# Substitutions in a minibinder against ferredoxin

The target is ferredoxin from Alphaproteobacteria.

Target sequence: MNQMSKEMQSCIDECLRCYQVCLGTAMTHCLETGGKHVEPQHFRLMMACAEICRTAAHFMLLNTPHHKHVCGECAEICTECAKDCERIGSMDDCVKACKQCAESCRAMAG

Starting binder: SFAENFRRFARLVIADAMEGRSEEAGKRKAREDLLQAKALFASALQALLDLDPGSEKLQRYARVSKRVFEEEIGAL

Modelled complex:
């Protein structure tokens, strides 16, 4: 197992939490609420955000230098997802998780 | 109801697939897109169930989502 900094461990934790929050929000809250919450563009963005967060966490665990590029994409997608969730409303937990993950990933990307 | 929300999502996927295509090509695209969506929802709900295996709500959502997608695919 490769050794990692506290900063990287924290970023992994934020990414895994964001992954779980985005996925849970999409599959429960959004589908329960309907309307704008189930429009495919919004849903695809939430699912893309969840996937990139999971992938970024895996790349950091692999300790590959490529994780910086994946973290960069993760930060961009999480930022976009947070904006979309704010626009639609009633997803405060998801907005918070995406913003925190984006900030941590942005720092990791360097 | 949330079953209606699943169906609405599926109907929007079909509408996107049909846009700008012949009926035959649109139905083929819609079938492909719905099968991908069905697999995506199944995978996502299973990932959530792995974190909370006893959730009756998530188990119900998995069954309903599967049924709605199968009904929409069968109607093409």
């Amino acid at each position: 197992m490769n050794q990692m900094s506290k900063e990287m461990q924290s970023c992994i934790d934020e990414c895994l939490r964001c992954y779980q929050v985005c996925l849970g929000t999409a599959m429960t809250h959004c589908l329960e609420t309907g309307g704008k919450h189930v429009e495919p563009q919004h849903f695809r963005l939430m699912m893309a955000c969840a996937e990139i967060c999971r992938t970024a966490a895996h790349f950091m665990l692999l300790n590959t230098p490529h994780h910086k590029h994946v973290c960069g994409e993760c930060a961009e997608i999480c930022t976009e997802c947070a904006k979309d969730c704010e626009r639609i409303g009633s997803m405060d937990d998801c907005v918070k998780a995406c913003k925190q993950c984006a900030e941590s990933c942005r720092a990791m990307a360097g | 109801s949330f079953a209606e929300n699943f169906r609405r999502f599926a109907r929007l996927v079909i509408a996107d697939a049909m846009e700008g295509r012949s009926e035959e090509a649109g139905k083929r695209k819609a079938r492909e897109d719905l099968l991908q969506a069905k697999a995506l929802f199944a995978s996502a709900l299973q990932a959530l169930l792995d974190l909370d295996p006893g959730s009756e709500k998530l188990q119900r959502y998995a069954r309903v989502s599967k049924r709605v997608f199968e009904e929409e695919i069968g109607a093409l």

Every structure and binding outcome here is a computed prediction, not a measurement.

Round 1. What is the predicted effect of the binder substitution D16E on binding? Result: Strongly positive, and the variant becomes the running best. On binder helix 1, D16 only grazes target P40 and R44, whereas E16 forms a salt bridge with that arginine. The extra methylene probably brings the negative charge within reach.

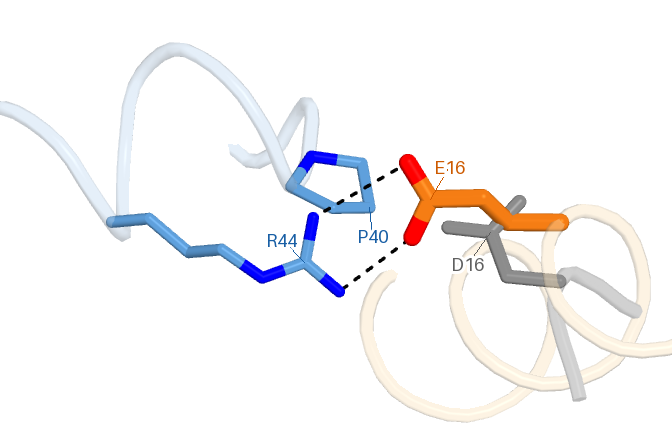
D16E near target P40 and R44, with the old side chain gray, the new one orange and target residues blue. Only one of the repeated predictions is pictured each time, with dashes for its possible hydrogen bonds; some don't hold up in repeat predictions, and the text doesn't count them.

Round 2. Which is predicted to bind more tightly, the S1L variant or the running best? Result: Neither; they look equivalent, so S1 stays. This serine, at the binder's N-terminal tip, only brushes target L31, and leucine finds no lasting contact.

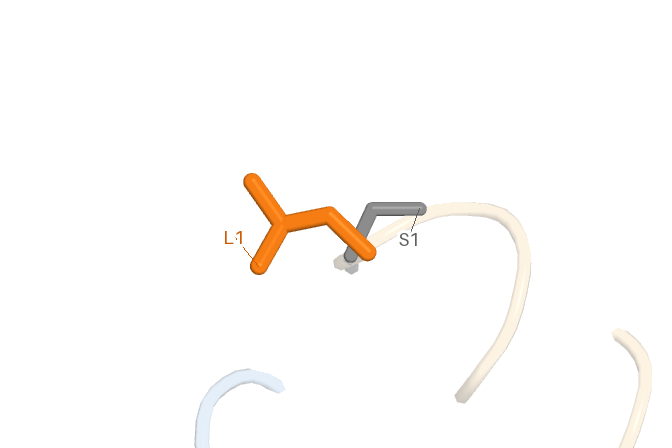
S1L, with no target residue near enough to draw.

Round 3. Does the E16Y variant lose or gain predicted affinity relative to the running best? Result: It loses a great deal, and E16 stays. Tyrosine rests against target P40 but gives up the salt bridge to target R44. Taken with aspartate, this suggests that the position needs both charge and reach.

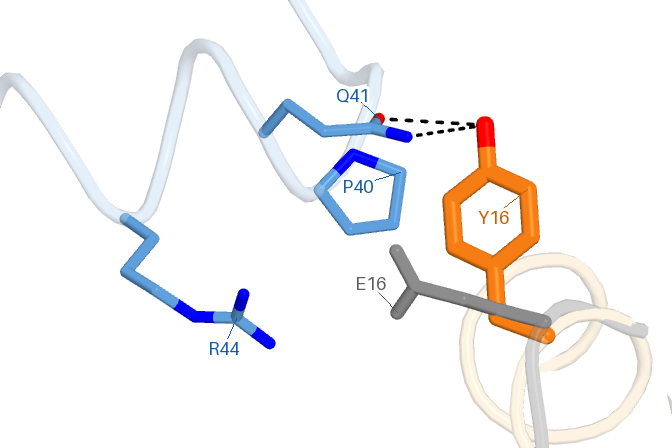
E16Y beside target P40, Q41 and R44.

Round 4. What is the modelled effect of R8L on binding? Result: Neutral, so R8 remains. On binder helix 1, arginine hardly reaches target V38, while leucine packs against it. That added nonpolar contact seems to count for little.

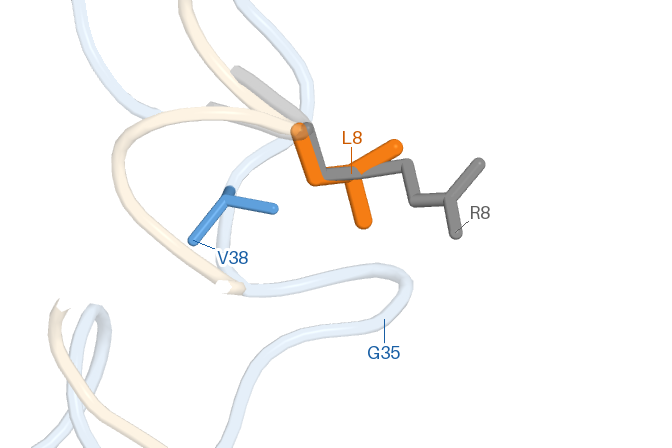
R8L near target G35 and V38.

Round 5. Compare the L48M variant with the running best: which is expected to bind more tightly? Result: The running best, which keeps L48. From binder helix 2, leucine covers target L23, G24 and M27; methionine misses G24. Binder R8 gains packing on target V38, but binder A44 and Y61 lose theirs on target L23 and T28, respectively. Branched leucine may fit better over the shallow surface left by glycine.

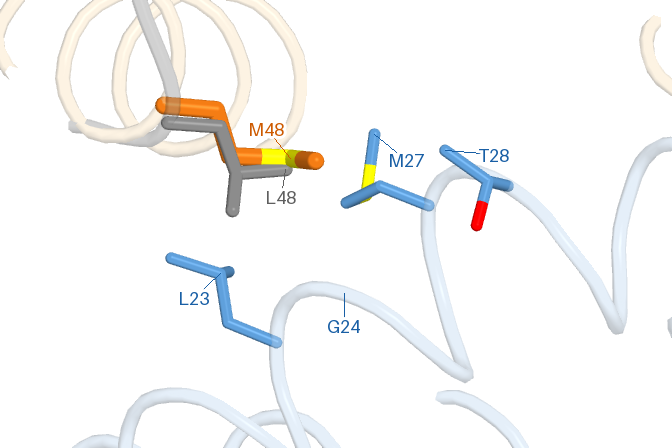
L48M among target L23, G24, M27 and T28.

Round 6. Does A44L/K57R lose or gain computed affinity against the running best? Result: It loses heavily, and both substitutions are dropped. On binder helix 2, L44 keeps alanine's contacts with target L23 and M27 and adds M47. On helix 3, R57 preserves the salt bridge to target E32 and adds packing on T28. These contacts do not explain the loss, and this round cannot assign it to either change.

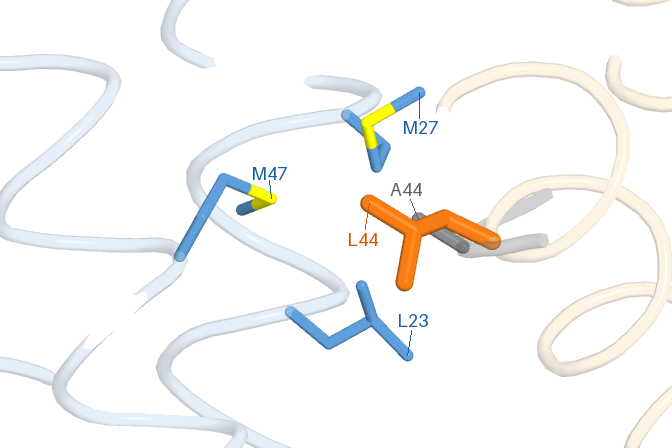
The A44L half of the pair, with target L23, M27 and M47.

Round 7. What effect is L51I predicted to have on binding? Result: Neutral, and L51 stays. Both isomers lie against target Q20 from binder helix 2, so the position of the branch appears unimportant here.

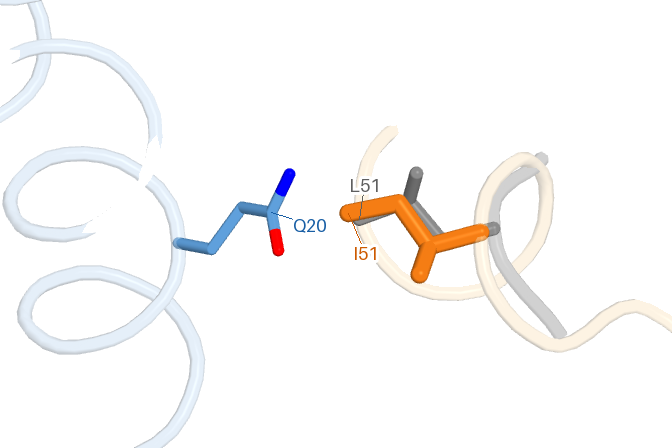
L51I next to target Q20.

Round 8. Which binds more tightly in the model, the variant with A44L alone or the running best? Result: The running best, by a wide margin, so A44 stays. Alanine sits against target L23 and M27; leucine keeps L23 but trades M27 for M47. The larger side chain probably crowds a spot where the helices come close, which could also account for round 6.

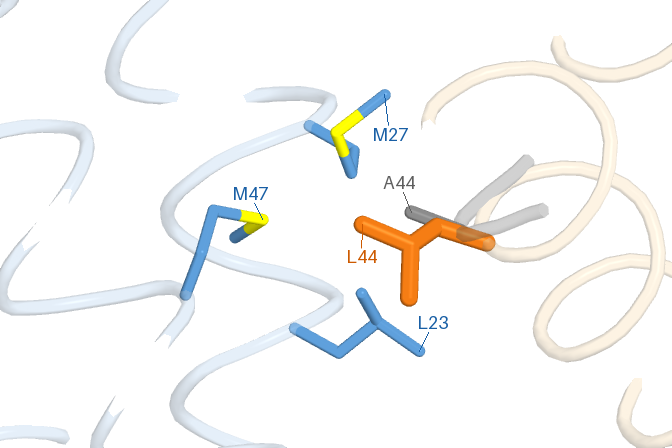
A44L alone, with target L23, M27 and M47.

Round 9. Relative to the running best, does K57F raise or lower predicted affinity? Result: It lowers it sharply and is discarded. Binder K57 forms a salt bridge with target E32, which an uncharged phenyl ring cannot do. That is a plausible cause, but the variant cannot be placed reliably on the target, so its contacts are unknown.

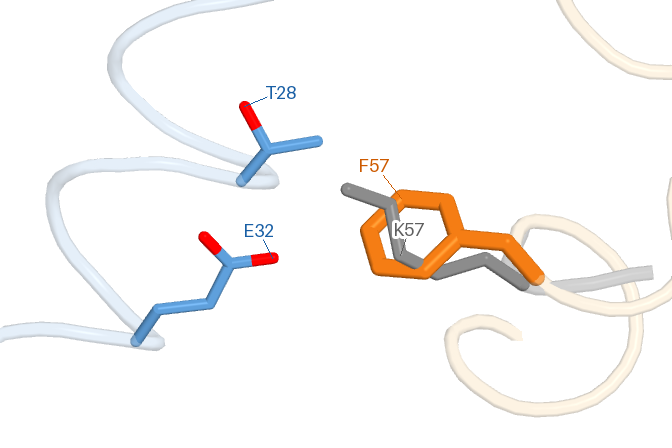
K57F laid onto the earlier design's pose, near target T28 and E32.

Round 10. What is the computed effect of L12K on binding? Result: Negative, so L12 remains. On binder helix 1, leucine leans on target P40. Lysine keeps that contact and adds packing and a salt bridge with target E39, so the contacts alone do not explain the decline. Perhaps an exposed ion pair cannot repay the loss of leucine's hydrophobic bulk.

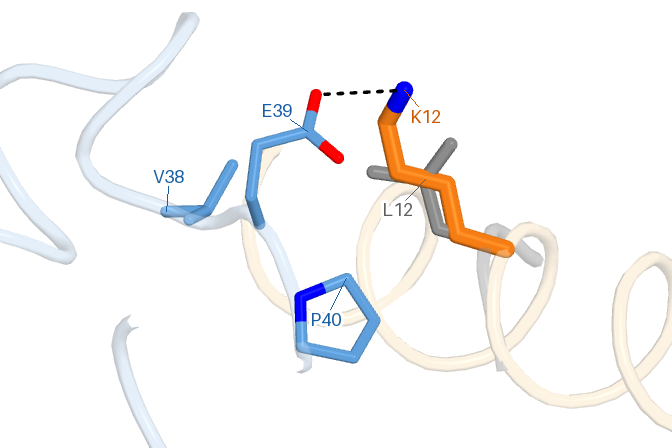
L12K beside target V38, E39 and P40.

Round 11. Of the N5M variant and the running best, which has the tighter predicted binding? Result: The running best, by far, and it keeps N5. This asparagine on binder helix 1 hydrogen-bonds to the backbone of target L31 and E32 and packs against L31 and G34. The variant has no dependable modelled placement, possibly because methionine's side chain cannot supply those hydrogen bonds.

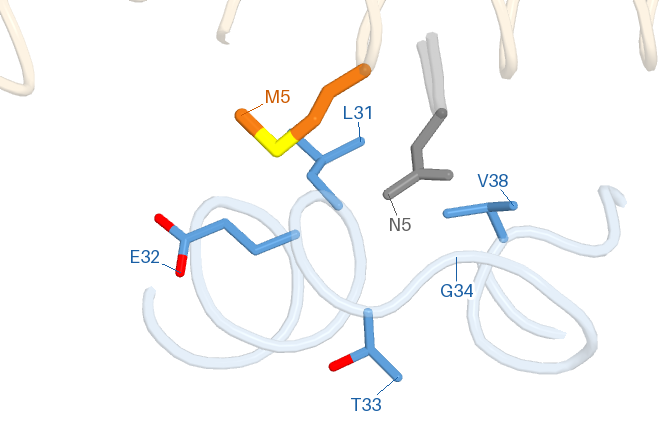
N5M near target L31, E32, T33, G34 and V38.

Round 12. Does K57N lose or gain modelled affinity relative to the running best? Result: It loses affinity, and K57 stays. Short, neutral asparagine forfeits the salt bridge to target E32 and holds no stable contact in its place. As with phenylalanine, the missing positive charge is a likely cause.

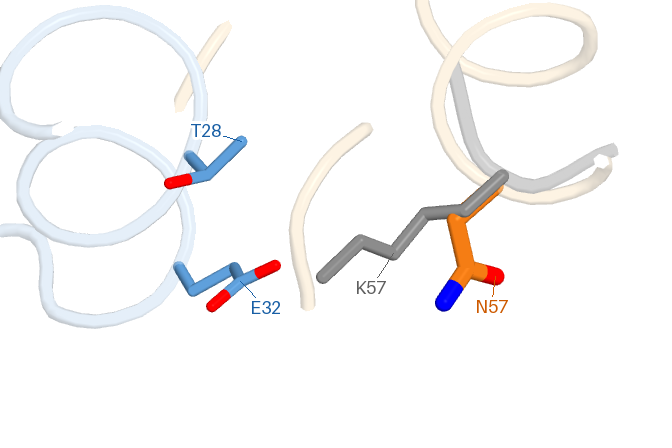
K57N near target T28 and E32.

Round 13. What is the expected effect of L12A/L51H on binding? Result: Negative, and neither substitution is kept. Binder A12 still meets target P40, though with a smaller side chain, while binder H51 only skims target Q20, where leucine packs. Either change could be responsible.

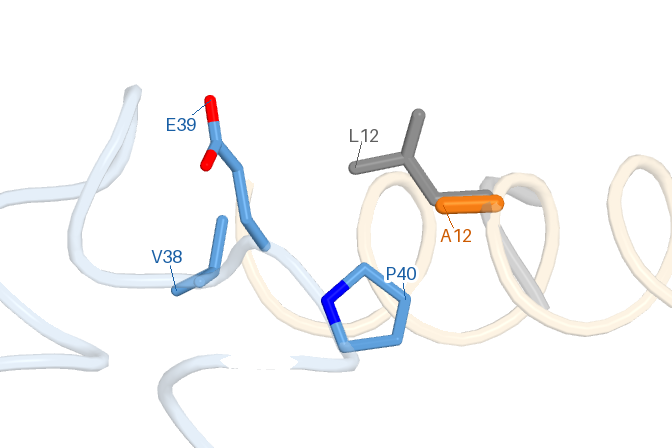
The L12A half of the pair, with target V38, E39 and P40.

Round 14. Compare R8Q/L45Y with the running best: which is predicted to bind more tightly? Result: The variant, which becomes the running best. Binder Q8 packs against target V38, which arginine only grazes. On binder helix 2, Y45 retains leucine's packing on target M27 and adds a hydrogen bond to its backbone. Elsewhere, binder N5 loses packing on target L31. The hydrogen bond is a tempting explanation, since V38 packing brings no gain in round 4, but neither substitution is tested alone.

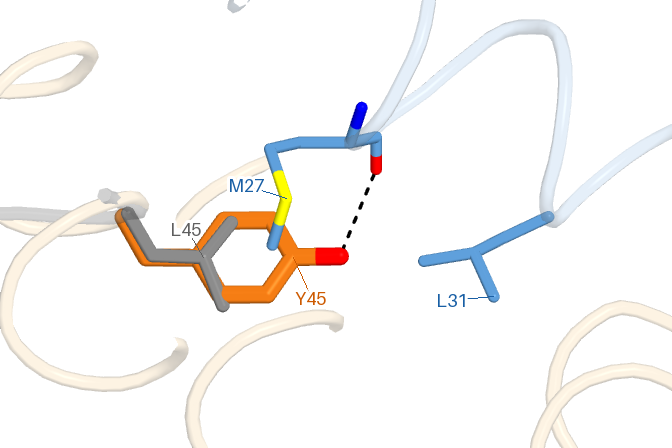
The L45Y half of the pair, with target M27 and L31.

Round 15. Does V64I lose or gain predicted affinity against the running best? Result: Neither, so V64 remains. At this site on binder helix 3, neither side chain makes a persistent target contact, which probably explains the indifference.

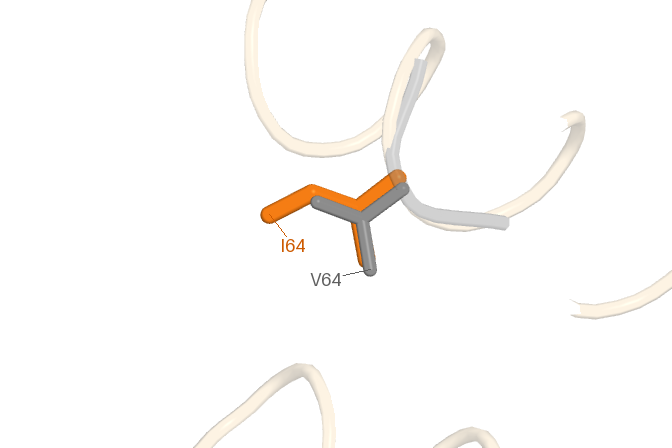
V64I, with no target residue close enough to show.

Round 16. What is the modelled effect of F6V on binding? Result: Positive, and the variant becomes the running best. On binder helix 1, phenylalanine packs against target L31, which valine scarcely reaches. However, binder N5 and F41 gain packing on that leucine and binder E16 on target P40, while binder L12 loses target V38. Removing the ring may let its neighbours settle closer.

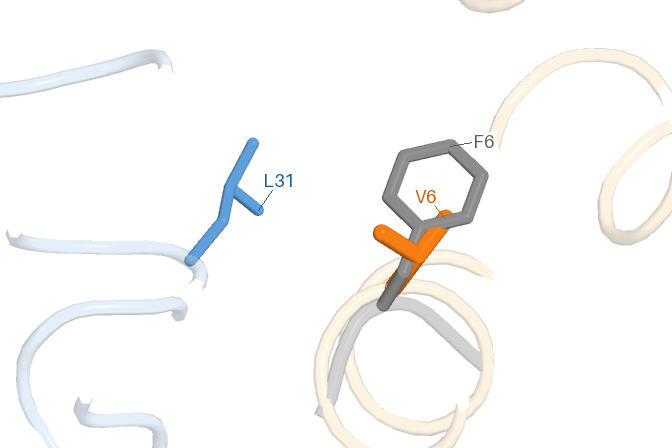
F6V beside target L31.

Round 17. Which is computed to bind more tightly, F9I/L48Q or the running best? Result: The running best, so both substitutions are dropped. Binder F9, on helix 1, spans target V38, P40 and F43; isoleucine misses P40. Polar binder Q48 keeps target L23 but loses G24 and M27. Binder V6 gains packing on target L31, while binder Q8 and E16 lose theirs on target V38 and P40, respectively. Thinner hydrophobic coverage is a likely cause, though each substitution's share is unknown.

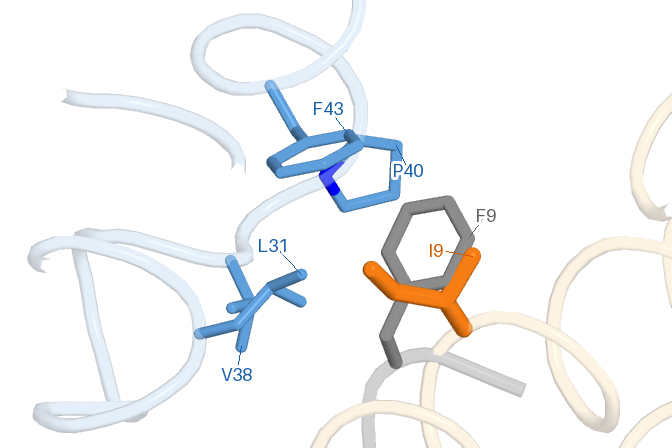
The F9I half of the pair, with target L31, V38, P40 and F43.

The best design overall carries F6V/R8Q/D16E/L45Y. Its predicted binding is far better than the starting binder's, and its interface is modelled with confidence.

Final binder: SFAENVRQFARLVIAEAMEGRSEEAGKRKAREDLLQAKALFASAYQALLDLDPGSEKLQRYARVSKRVFEEEIGAL

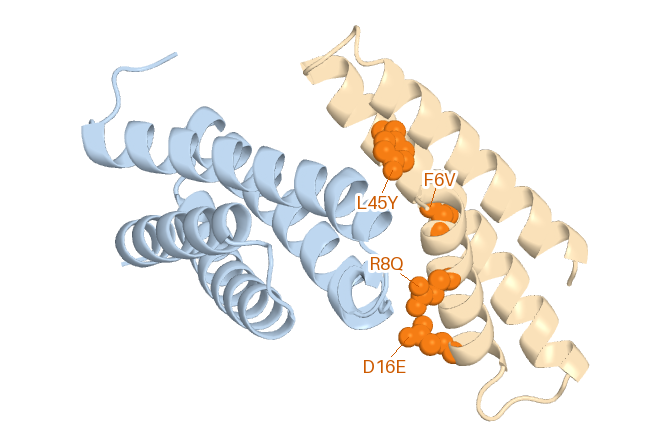
The whole final complex, with the target pale blue, the binder pale orange and side chains that differ from the start as orange spheres.

For this target, the predictions favor a hydrophobic core flanked by polar anchors. The anchors are a long acidic side chain at binder position 16 for target R44, lysine at binder 57 for target E32, and asparagine at binder 5 for the backbone of target L31 and E32.

In the core, they favor binder L48 over target L23, G24 and M27, a small alanine at binder 44, and valine rather than phenylalanine at binder 6. Binder F9, Q8 and Y45 are favored too, but only on the evidence of paired substitutions. Binder F2, V13, L40, F41 and Y61 also contact the target, though their alternatives are untested. Binder positions 1, 8, 51 and 64 tolerate the single substitutions tried.

The predictions argue against removing the binder's charges at 16 or 57, or placing leucine at 44, methionine at 5 or 48, or lysine at 12, even where such a change adds a contact.